The binder covered a two-part surface on a DUF600 domain-containing protein from Photobacterium kishitanii: an exposed strand edge flanked by charged, largely acidic side chains, and a neighbouring helical patch rich in nonpolar ones.

Target sequence: METFEDIYQHIGQAMFNALPDEWDSAYFYISIKRIYPRACEYKESYFLKGVESDFSVDENDGDYGCTDTFFELYDLMQKDDSDVPWNKARFELKPDGSFDIQSKYDEDFAWLKSLNLRRKKIMIFMKVLILILSTRLKLGMVYQKILTAIG

The starting design, a 73-residue minibinder: MKTYKRKIEYIGGDDDAPYFALFEFVMLIKDPKDRAIVLIEGVLQVMAAIEKHAKEGLNGKKIKVTIEVKVKN

Backbone model:
Amino acid sequence: METFEDIYQHIGQAMFNALPDEWDSAYFYISIKRIYPRACEYKESYFLKGVESDFSVDENDGDYGCTDTFFELYDLMQKDDSDVPWNKARFELKPDGSFDIQSKYDEDFAWLKSLNLRRKKIMIFMKVLILILSTRLKLGMVYQKILTAIG
Amino acid sequence: MKTYKRKIEYIGGDDDAPYFALFEFVMLIKDPKDRAIVLIEGVLQVMAAIEKHAKEGLNGKKIKVTIEVKVKN
Repeated sequence: METFEDIYQHIGQAMFNALPDEWDSAYFYISIKRIYPRACEYKESYFLKGVESDFSVDENDGDYGCTDTFFELYDLMQKDDSDVPWNKARFELKPDGSFDIQSKYDEDFAWLKSLNLRRKKIMIFMKVLILILSTRLKLGMVYQKILTAIG
Repeated sequence: MKTYKRKIEYIGGDDDAPYFALFEFVMLIKDPKDRAIVLIEGVLQVMAAIEKHAKEGLNGKKIKVTIEVKVKN
């Protein structure tokens, strides 16, 4: 993608192709977790007569898709490596092809990210605990197999 | 029944990313029983996804993981 217009056209078309025959409004939400290596959380949903339903634009691992397009949007908006133009974005699509895109820098989201060092230590502890539990489950399974064989 | 669902995308080999995303998601769950269930089941789902993608040789490639946990009320 080379321009903002190309980016918006790609996102809108990708959503349109994946949407059911009938819908009133559709949304693609993205939250950037990390720029390098890239990580994000995303959600696609549409409304029909006031009822929200999920849909999926891209399913294949490795293929270029809408999340890649949003990271290109980030790159186009970024003035230099220290600039964070947004950490949350929403693309809204209407059946007539009209769209709206909003981006923001969510301070609460940035605050949660700043806690990552403490959360990394907690996650390391939890990974160690889970590994211990997984090992005990394997040993328990082996023990049960041995008991069944002796029996 | 309540469903807790998250779609996460990360680069294969960066295995901390889906675990951090899960942890952040779990911390937003208000019900402490649901929080514990989603954490345990979510970790198992992330572990399985990482192992599967490693076997498929997807290091350095974009990976999508859907965490979905259904909890009886």

Its first strand paired with the target's strand edge, its second offered lysines to nearby aspartates, and its two helices met the nonpolar patch. All structures and effects described here were predicted by computation, and none was tested by experiment. Each mutant was made from, and compared with, the best design so far, the incumbent. Substituted residues are always the binder's, and their contact partners the target's.

The first mutant changed methionine 47 to leucine and lysines 62 and 64 to glutamate. Met47 had grazed the target, Lys62 had formed a salt bridge with Asp68, and Lys64 had lain against Asp58. These substitutions sharply reduced predicted binding. No reliable pose emerged, plausibly because the new carboxylates faced an already acidic surface.

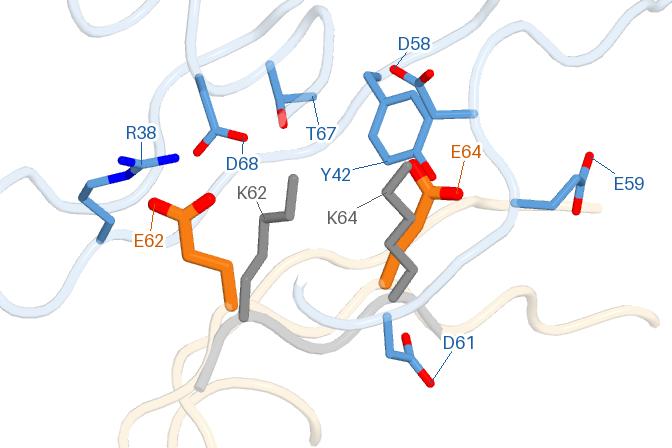
Lysines 62 and 64 to glutamate, overlaid on the earlier pose near target Asp58, Asp61 and Asp68, with old side chains gray, new ones orange and target residues blue. In every panel, a dashed line is a polar contact in that particular model; the description keeps to bonds found in a majority of the models.

Next came tyrosine 10 to aspartate and lysine 64 to asparagine. Tyr10 had brushed Arg38 and Ala39, while Lys64 had engaged Asp58 and Asp61. Predicted affinity fell steeply, and the binder could not be placed with confidence. Both substitutions made it more negative, which probably suited the site poorly.

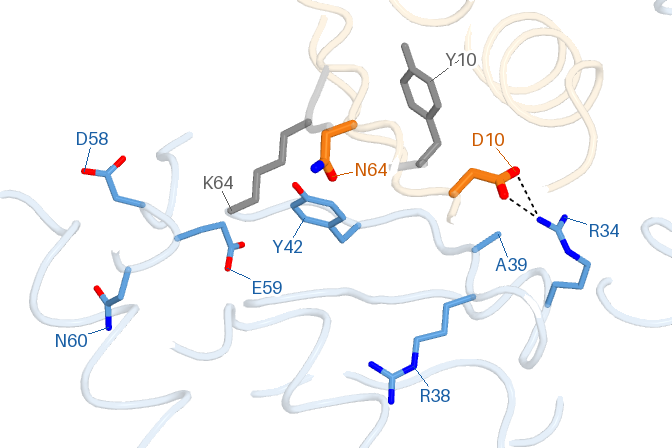
Lysine 64 to asparagine and tyrosine 10 to aspartate, with target Arg38, Ala39 and Asp58.

Arginine 6 to lysine and lysine 7 to arginine were combined with aspartate 15 to asparagine. Arg6 had paired with Glu41 and Lys7 with Glu44; Asp15 had no steady partner. The modelled association was weaker than the incumbent's. Both salt bridges survived, so the contacts offered no clear explanation.

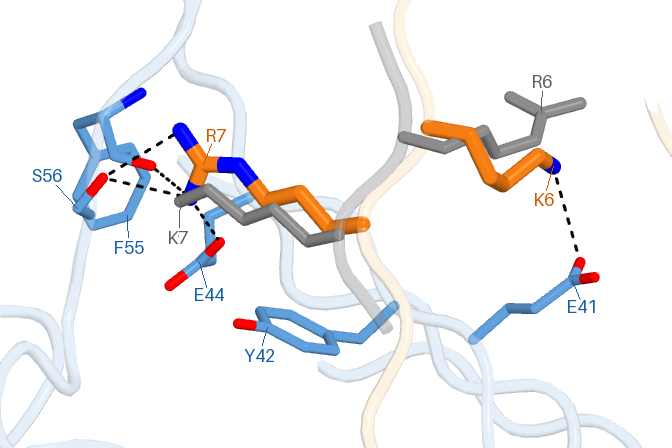
Arginine 6 to lysine and lysine 7 to arginine, with target Glu41, Tyr42 and Glu44.

Phenylalanine 23 to methionine, with lysine 62 to histidine, replaced a first-helix ring resting on Ile122 and Met126 and the partner of target Asp68. Against the incumbent, the pair likely lost heavily on binding. Both new residues made only glancing contact, suggesting that nonpolar packing and charge pairing had suffered together.

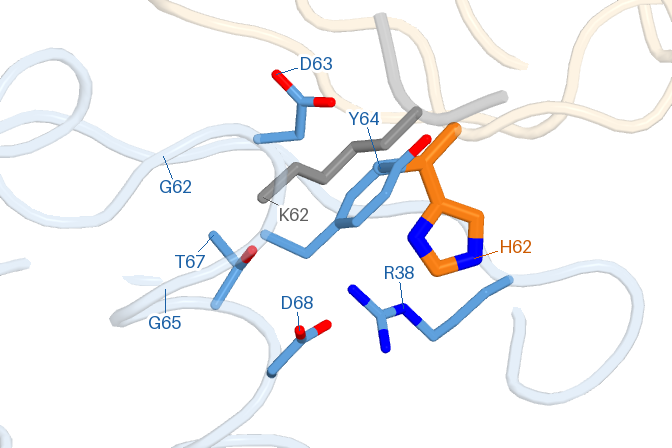
Lysine 62 to histidine, with target Arg38, Asp63 and Asp68.

Another mutant changed tyrosine 10 to tryptophan, beside target Arg38, and phenylalanine 23 to arginine, over target Ile122 and Met126. It ranked lower for predicted binding. The pose shifted, Trp10 remained peripheral, and Arg23 scarcely reached Ile122. Like methionine, arginine seemed unable to reproduce the ring's packing.

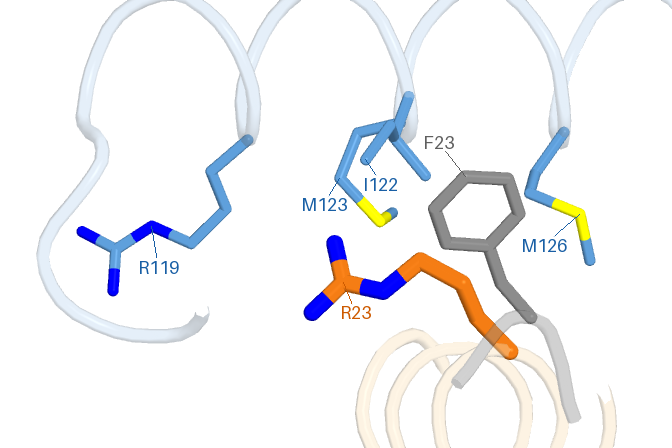
Phenylalanine 23 to arginine, with target Ile122 and Met126.

Isoleucine 8 to phenylalanine and glutamate 9 to tyrosine both lay in the first strand. Ile8 had skimmed Cys40 and Tyr42; Glu9 had paired with Arg38 and hydrogen-bonded to Thr67 and, backbone to backbone, to Cys40. This mutant was probably a much weaker binder. It had no dependable pose, perhaps because bulky rings disturbed the closely fitted polar edge.

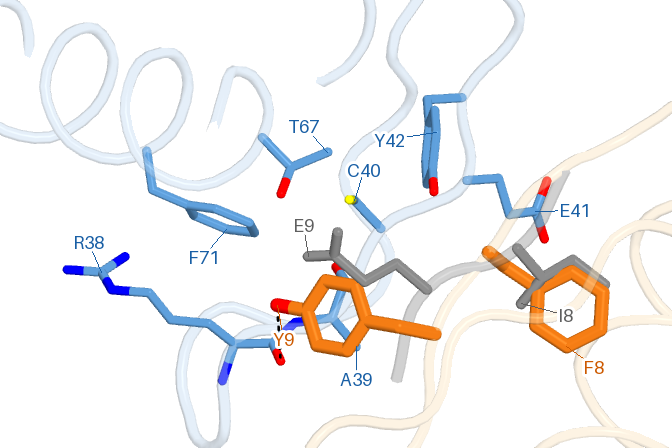
Isoleucine 8 to phenylalanine and glutamate 9 to tyrosine, with target Arg38, Cys40 and Thr67.

In the helices, alanine 17 to phenylalanine accompanied isoleucine 40 to threonine. Ala17 had lightly touched Arg34 and Ala39, and Ile40 had no lasting contact. The substitutions boosted predicted binding, and this mutant became the incumbent. Phe17 lay against Lys33 and Ala39, while Thr40 grazed Leu133. The ring's added packing may have helped, although neither change was tried alone.

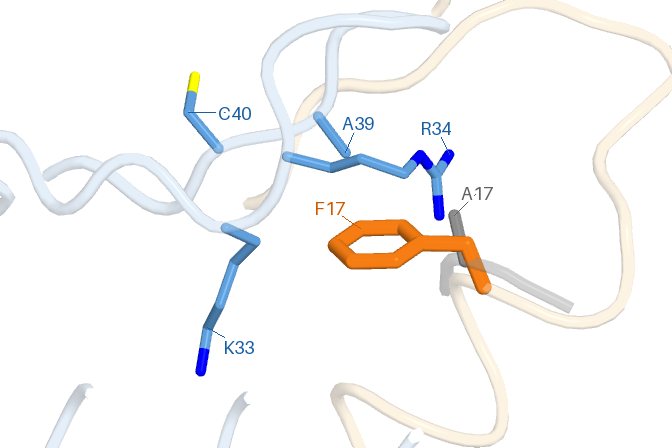
Alanine 17 to phenylalanine, with target Lys33, Arg34 and Ala39.

The following mutant changed isoleucine 11 to tyrosine, phenylalanine 17 back to alanine, and glutamate 24 to leucine. Ile11 had rested on Pro37 and Phe17 on Lys33 and Ala39; Glu24 had paired with Lys33 but lain near the like-charged Glu41. Predicted affinity rose, giving a new incumbent. In a shifted pose, Tyr11 met Arg38, Ala17 met Pro37, and Leu24 nestled among Ser31, Ile32, Phe109 and Leu112. Nonpolar burial plausibly outweighed the lost salt bridge, though the gain belonged to the substitutions jointly.

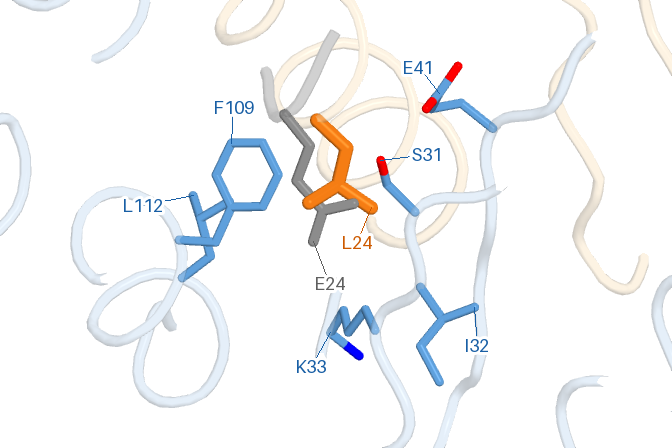
Glutamate 24 to leucine, with the old binder overlaid on the new pose near target Ile32, Lys33, Phe109 and Leu112.

Aspartate 31 to asparagine, in a loop, and glutamate 41 to lysine, in the second helix, altered residues without steady target contacts. Modelled binding was about as strong as that of the incumbent, which was retained. Neither new side chain found a partner, consistent with the tie.

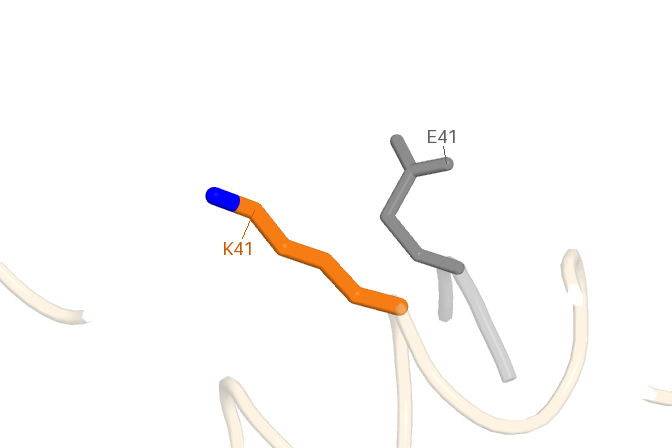
Glutamate 41 to lysine, with no target residue near enough to draw.

Alanine 17 to glutamate was paired with leucine 39 to isoleucine. Ala17 had touched Pro37, and Leu39 had lain on Leu129 and Ile130. The mutant likely lost on binding by a wide margin. Glu17 formed salt bridges with Arg34 and Arg119, but the pose moved and binder Glu9 lost its bridge to Arg38. New ion pairs apparently could not repay the rearrangement.

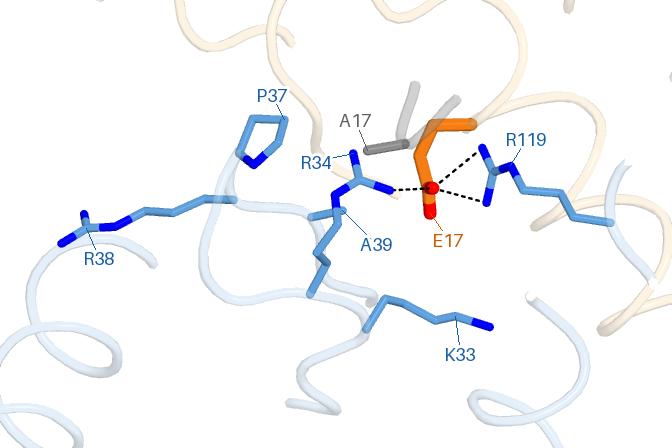
Alanine 17 to glutamate, with target Arg34, Pro37 and Arg119.

Phenylalanine 20 to methionine came with arginine 35 to tyrosine and leucine 39 to tyrosine. Phe20 had contacted Lys33, Leu112, Leu115 and Leu117, while the other two had covered Leu129, Ile130 and Leu133. The mutant ranked far lower for computed binding. The tyrosines found nonpolar partners in a displaced pose, but Met20 kept only Leu117. Losing one ring while adding others may have unseated the helices.

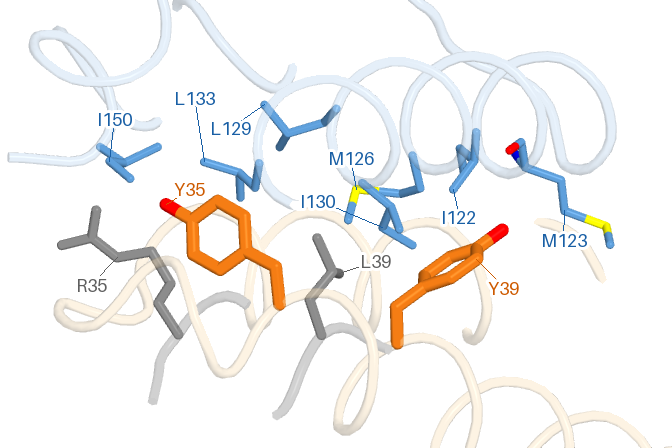
Arginine 35 and leucine 39 to tyrosine, with target Met123, Met126, Leu129 and Leu133.

Phenylalanine 20 to tyrosine was tried with lysine 62 to leucine and lysine 64 to glutamate. Phe20 had sat among target leucines, and the lysines had paired with Asp68, Asp58 and Asp61. The result was probably a far weaker binder. The pose changed, Tyr20 hydrogen-bonded to Asp-free ground at Asn116, and Leu62 and Glu64 made no steady contact, again suggesting that the aspartates favored cationic partners.

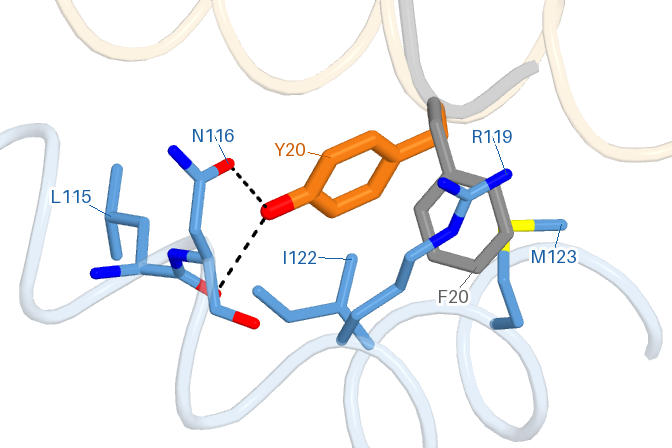
Phenylalanine 20 to tyrosine, with the old binder overlaid on the new pose near target Asn116, Arg119 and Ile122.

Lysine 5 to glutamine, tyrosine 10 to histidine and leucine 24 to isoleucine followed. Lys5 had paired with Asp54, Tyr10 had brushed Arg38, and Leu24 had occupied the patch around Phe109. Together they greatly reduced expected binding, leaving no convincing pose. The lost charge, or a beta-branched side chain within the helix, could have contributed.

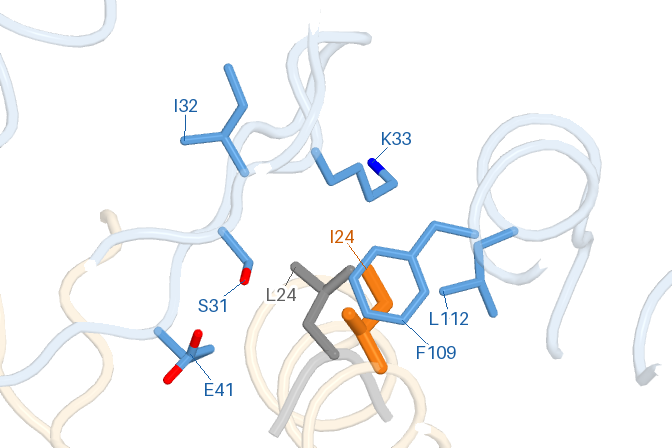
Leucine 24 to isoleucine, overlaid on the earlier pose near target Ile32, Phe109 and Leu112.

Another combination changed glutamate 9 to tyrosine, leucine 24 to glutamate and alanine 36 to proline. Glu9 had held Arg38 and Thr67, Leu24 had adjoined Phe109, and Ala36 had grazed Ser134. Predicted affinity fell sharply, and no pose was trustworthy. Each change was suspect: the first removed a salt bridge, the second put charge against nonpolar residues, and the third risked breaking a helix.

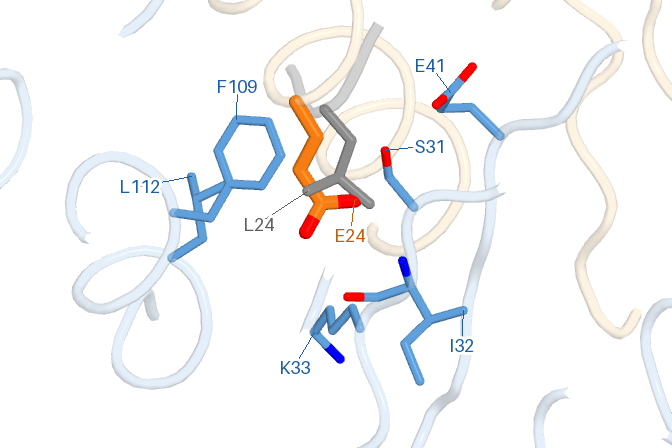
Leucine 24 to glutamate, overlaid on the earlier pose near target Ile32, Lys33 and Phe109.

Glutamate 41 to lysine reappeared, now with glutamate 68 to lysine in the second strand. Neither glutamate had a steady partner. The modelled association was stronger, and this mutant became the incumbent. The lysines made no lasting contact either, but binder Asp14, Asp16 and Tyr19 gained interactions with Tyr36, Arg118 and Arg119, respectively. Longer-range attraction to the acidic surface was a possible cause. The earlier tie involving Lys41 hinted that Lys68, or the combined charge, mattered.

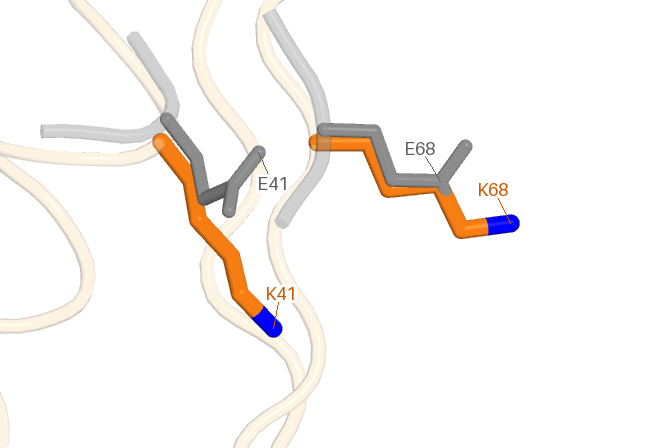
Glutamates 41 and 68 to lysine, with no target residue near enough to draw.

Tyrosine 11 to isoleucine and leucine 24 to glutamate reinstated two starting residues. Tyr11 had leaned on Arg38, and Leu24 on Ser31, Ile32 and Phe109. Against the incumbent, the pair likely lost badly on binding. In an altered pose, Ile11 still met Arg38, whereas Glu24 turned to Lys33. This supported, without isolating, the value of nonpolar packing at position 24.

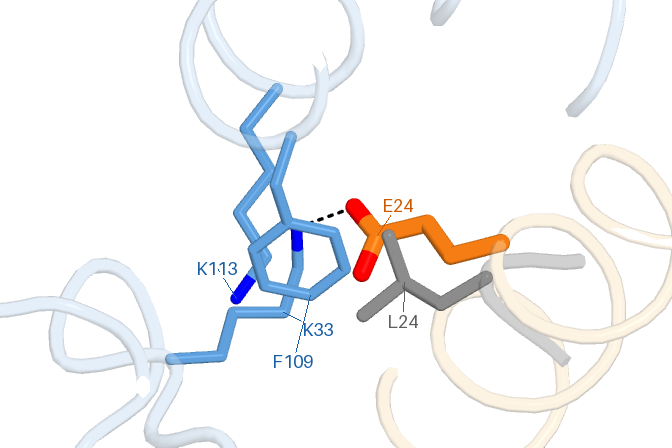
Leucine 24 to glutamate, with the old binder overlaid on the new pose near target Lys33, Phe109 and Lys113.

Lysine 7 to glutamine was joined by aspartate 16 to glutamate and valine 43 to isoleucine. Lys7 had bridged Glu44 and Asp58, Asp16 had paired with Arg118, and Val43 had rested on Met126. The mutant ranked lower for predicted binding. Gln7 preserved the backbone bond to Tyr42, but those salt bridges vanished and Ile43 only skimmed Met126. Strand pairing alone seemed unable to compensate.

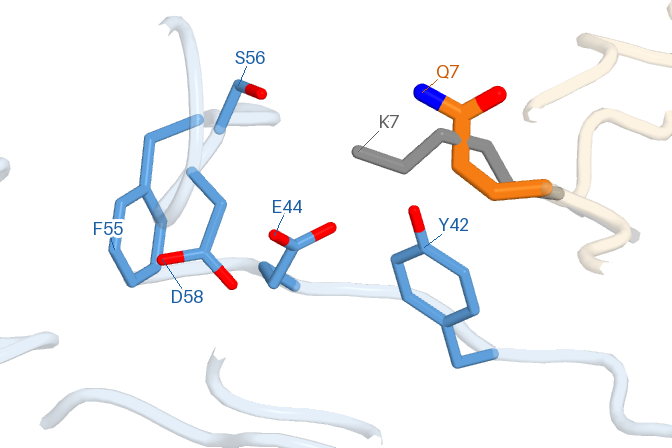
Lysine 7 to glutamine, with target Tyr42, Glu44 and Asp58.

A further mutant changed arginine 6 to glutamate, phenylalanine 25 to leucine and proline 32 to serine. Arg6 had formed a salt bridge with target Glu41, which Phe25 also touched, and Pro32 had brushed Ser134. It was probably a much weaker binder. The pose shifted, Glu6 faced a like charge, and Leu25 and Ser32 lacked steady contacts. Repulsion and lost packing at target Glu41 were the likely causes.

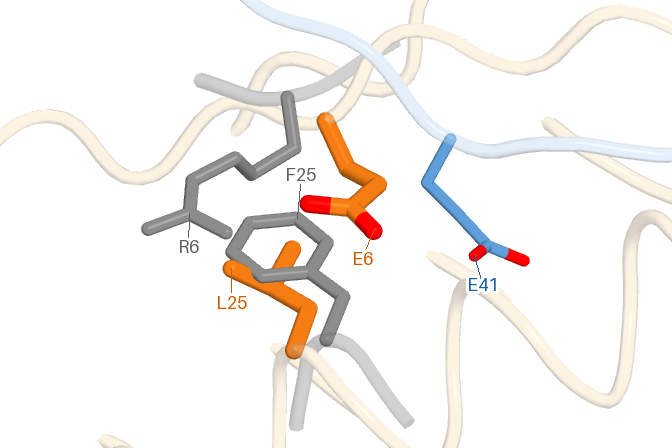
Arginine 6 to glutamate and phenylalanine 25 to leucine, with the old binder overlaid on the new pose near target Glu41.

The best design thus carried isoleucine 11 to tyrosine, glutamate 24 to leucine, isoleucine 40 to threonine, and glutamates 41 and 68 to lysine. Its interface was confidently modelled, and its predicted binding far surpassed that of the starting design.

Final sequence: MKTYKRKIEYYGGDDDAPYFALFLFVMLIKDPKDRAIVLTKGVLQVMAAIEKHAKEGLNGKKIKVTIKVKVKN

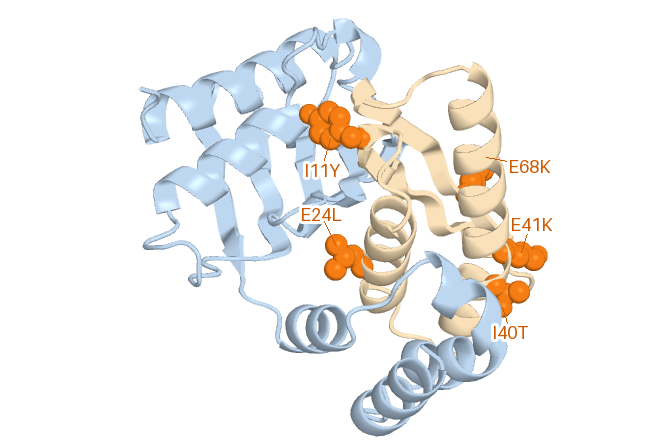
The final complex, with the target pale blue, the binder pale orange, and side chains that differ from the start as orange spheres.

The predictions favored a binder strand that matched the target's edge in both backbone and charge: Lys5, Arg6 and Lys7 opposite target Asp54, Glu41 and Glu44, and Glu9 opposite target Arg38. Binder Lys62 and Lys64 complemented the neighbouring aspartates. On the binder's helices, they favored phenylalanines at 20 and 23 and leucines at 24 and 39 against the nonpolar patch, and away from the interface, lysines at 41 and 68 together. Because substitutions came in groups, these preferences remained inferences. The designs that fared worse generally set carboxylates against acidic or nonpolar target residues, gave up established salt bridges along the strands, or reshaped the helices' packed side chains, even when new contacts appeared in return.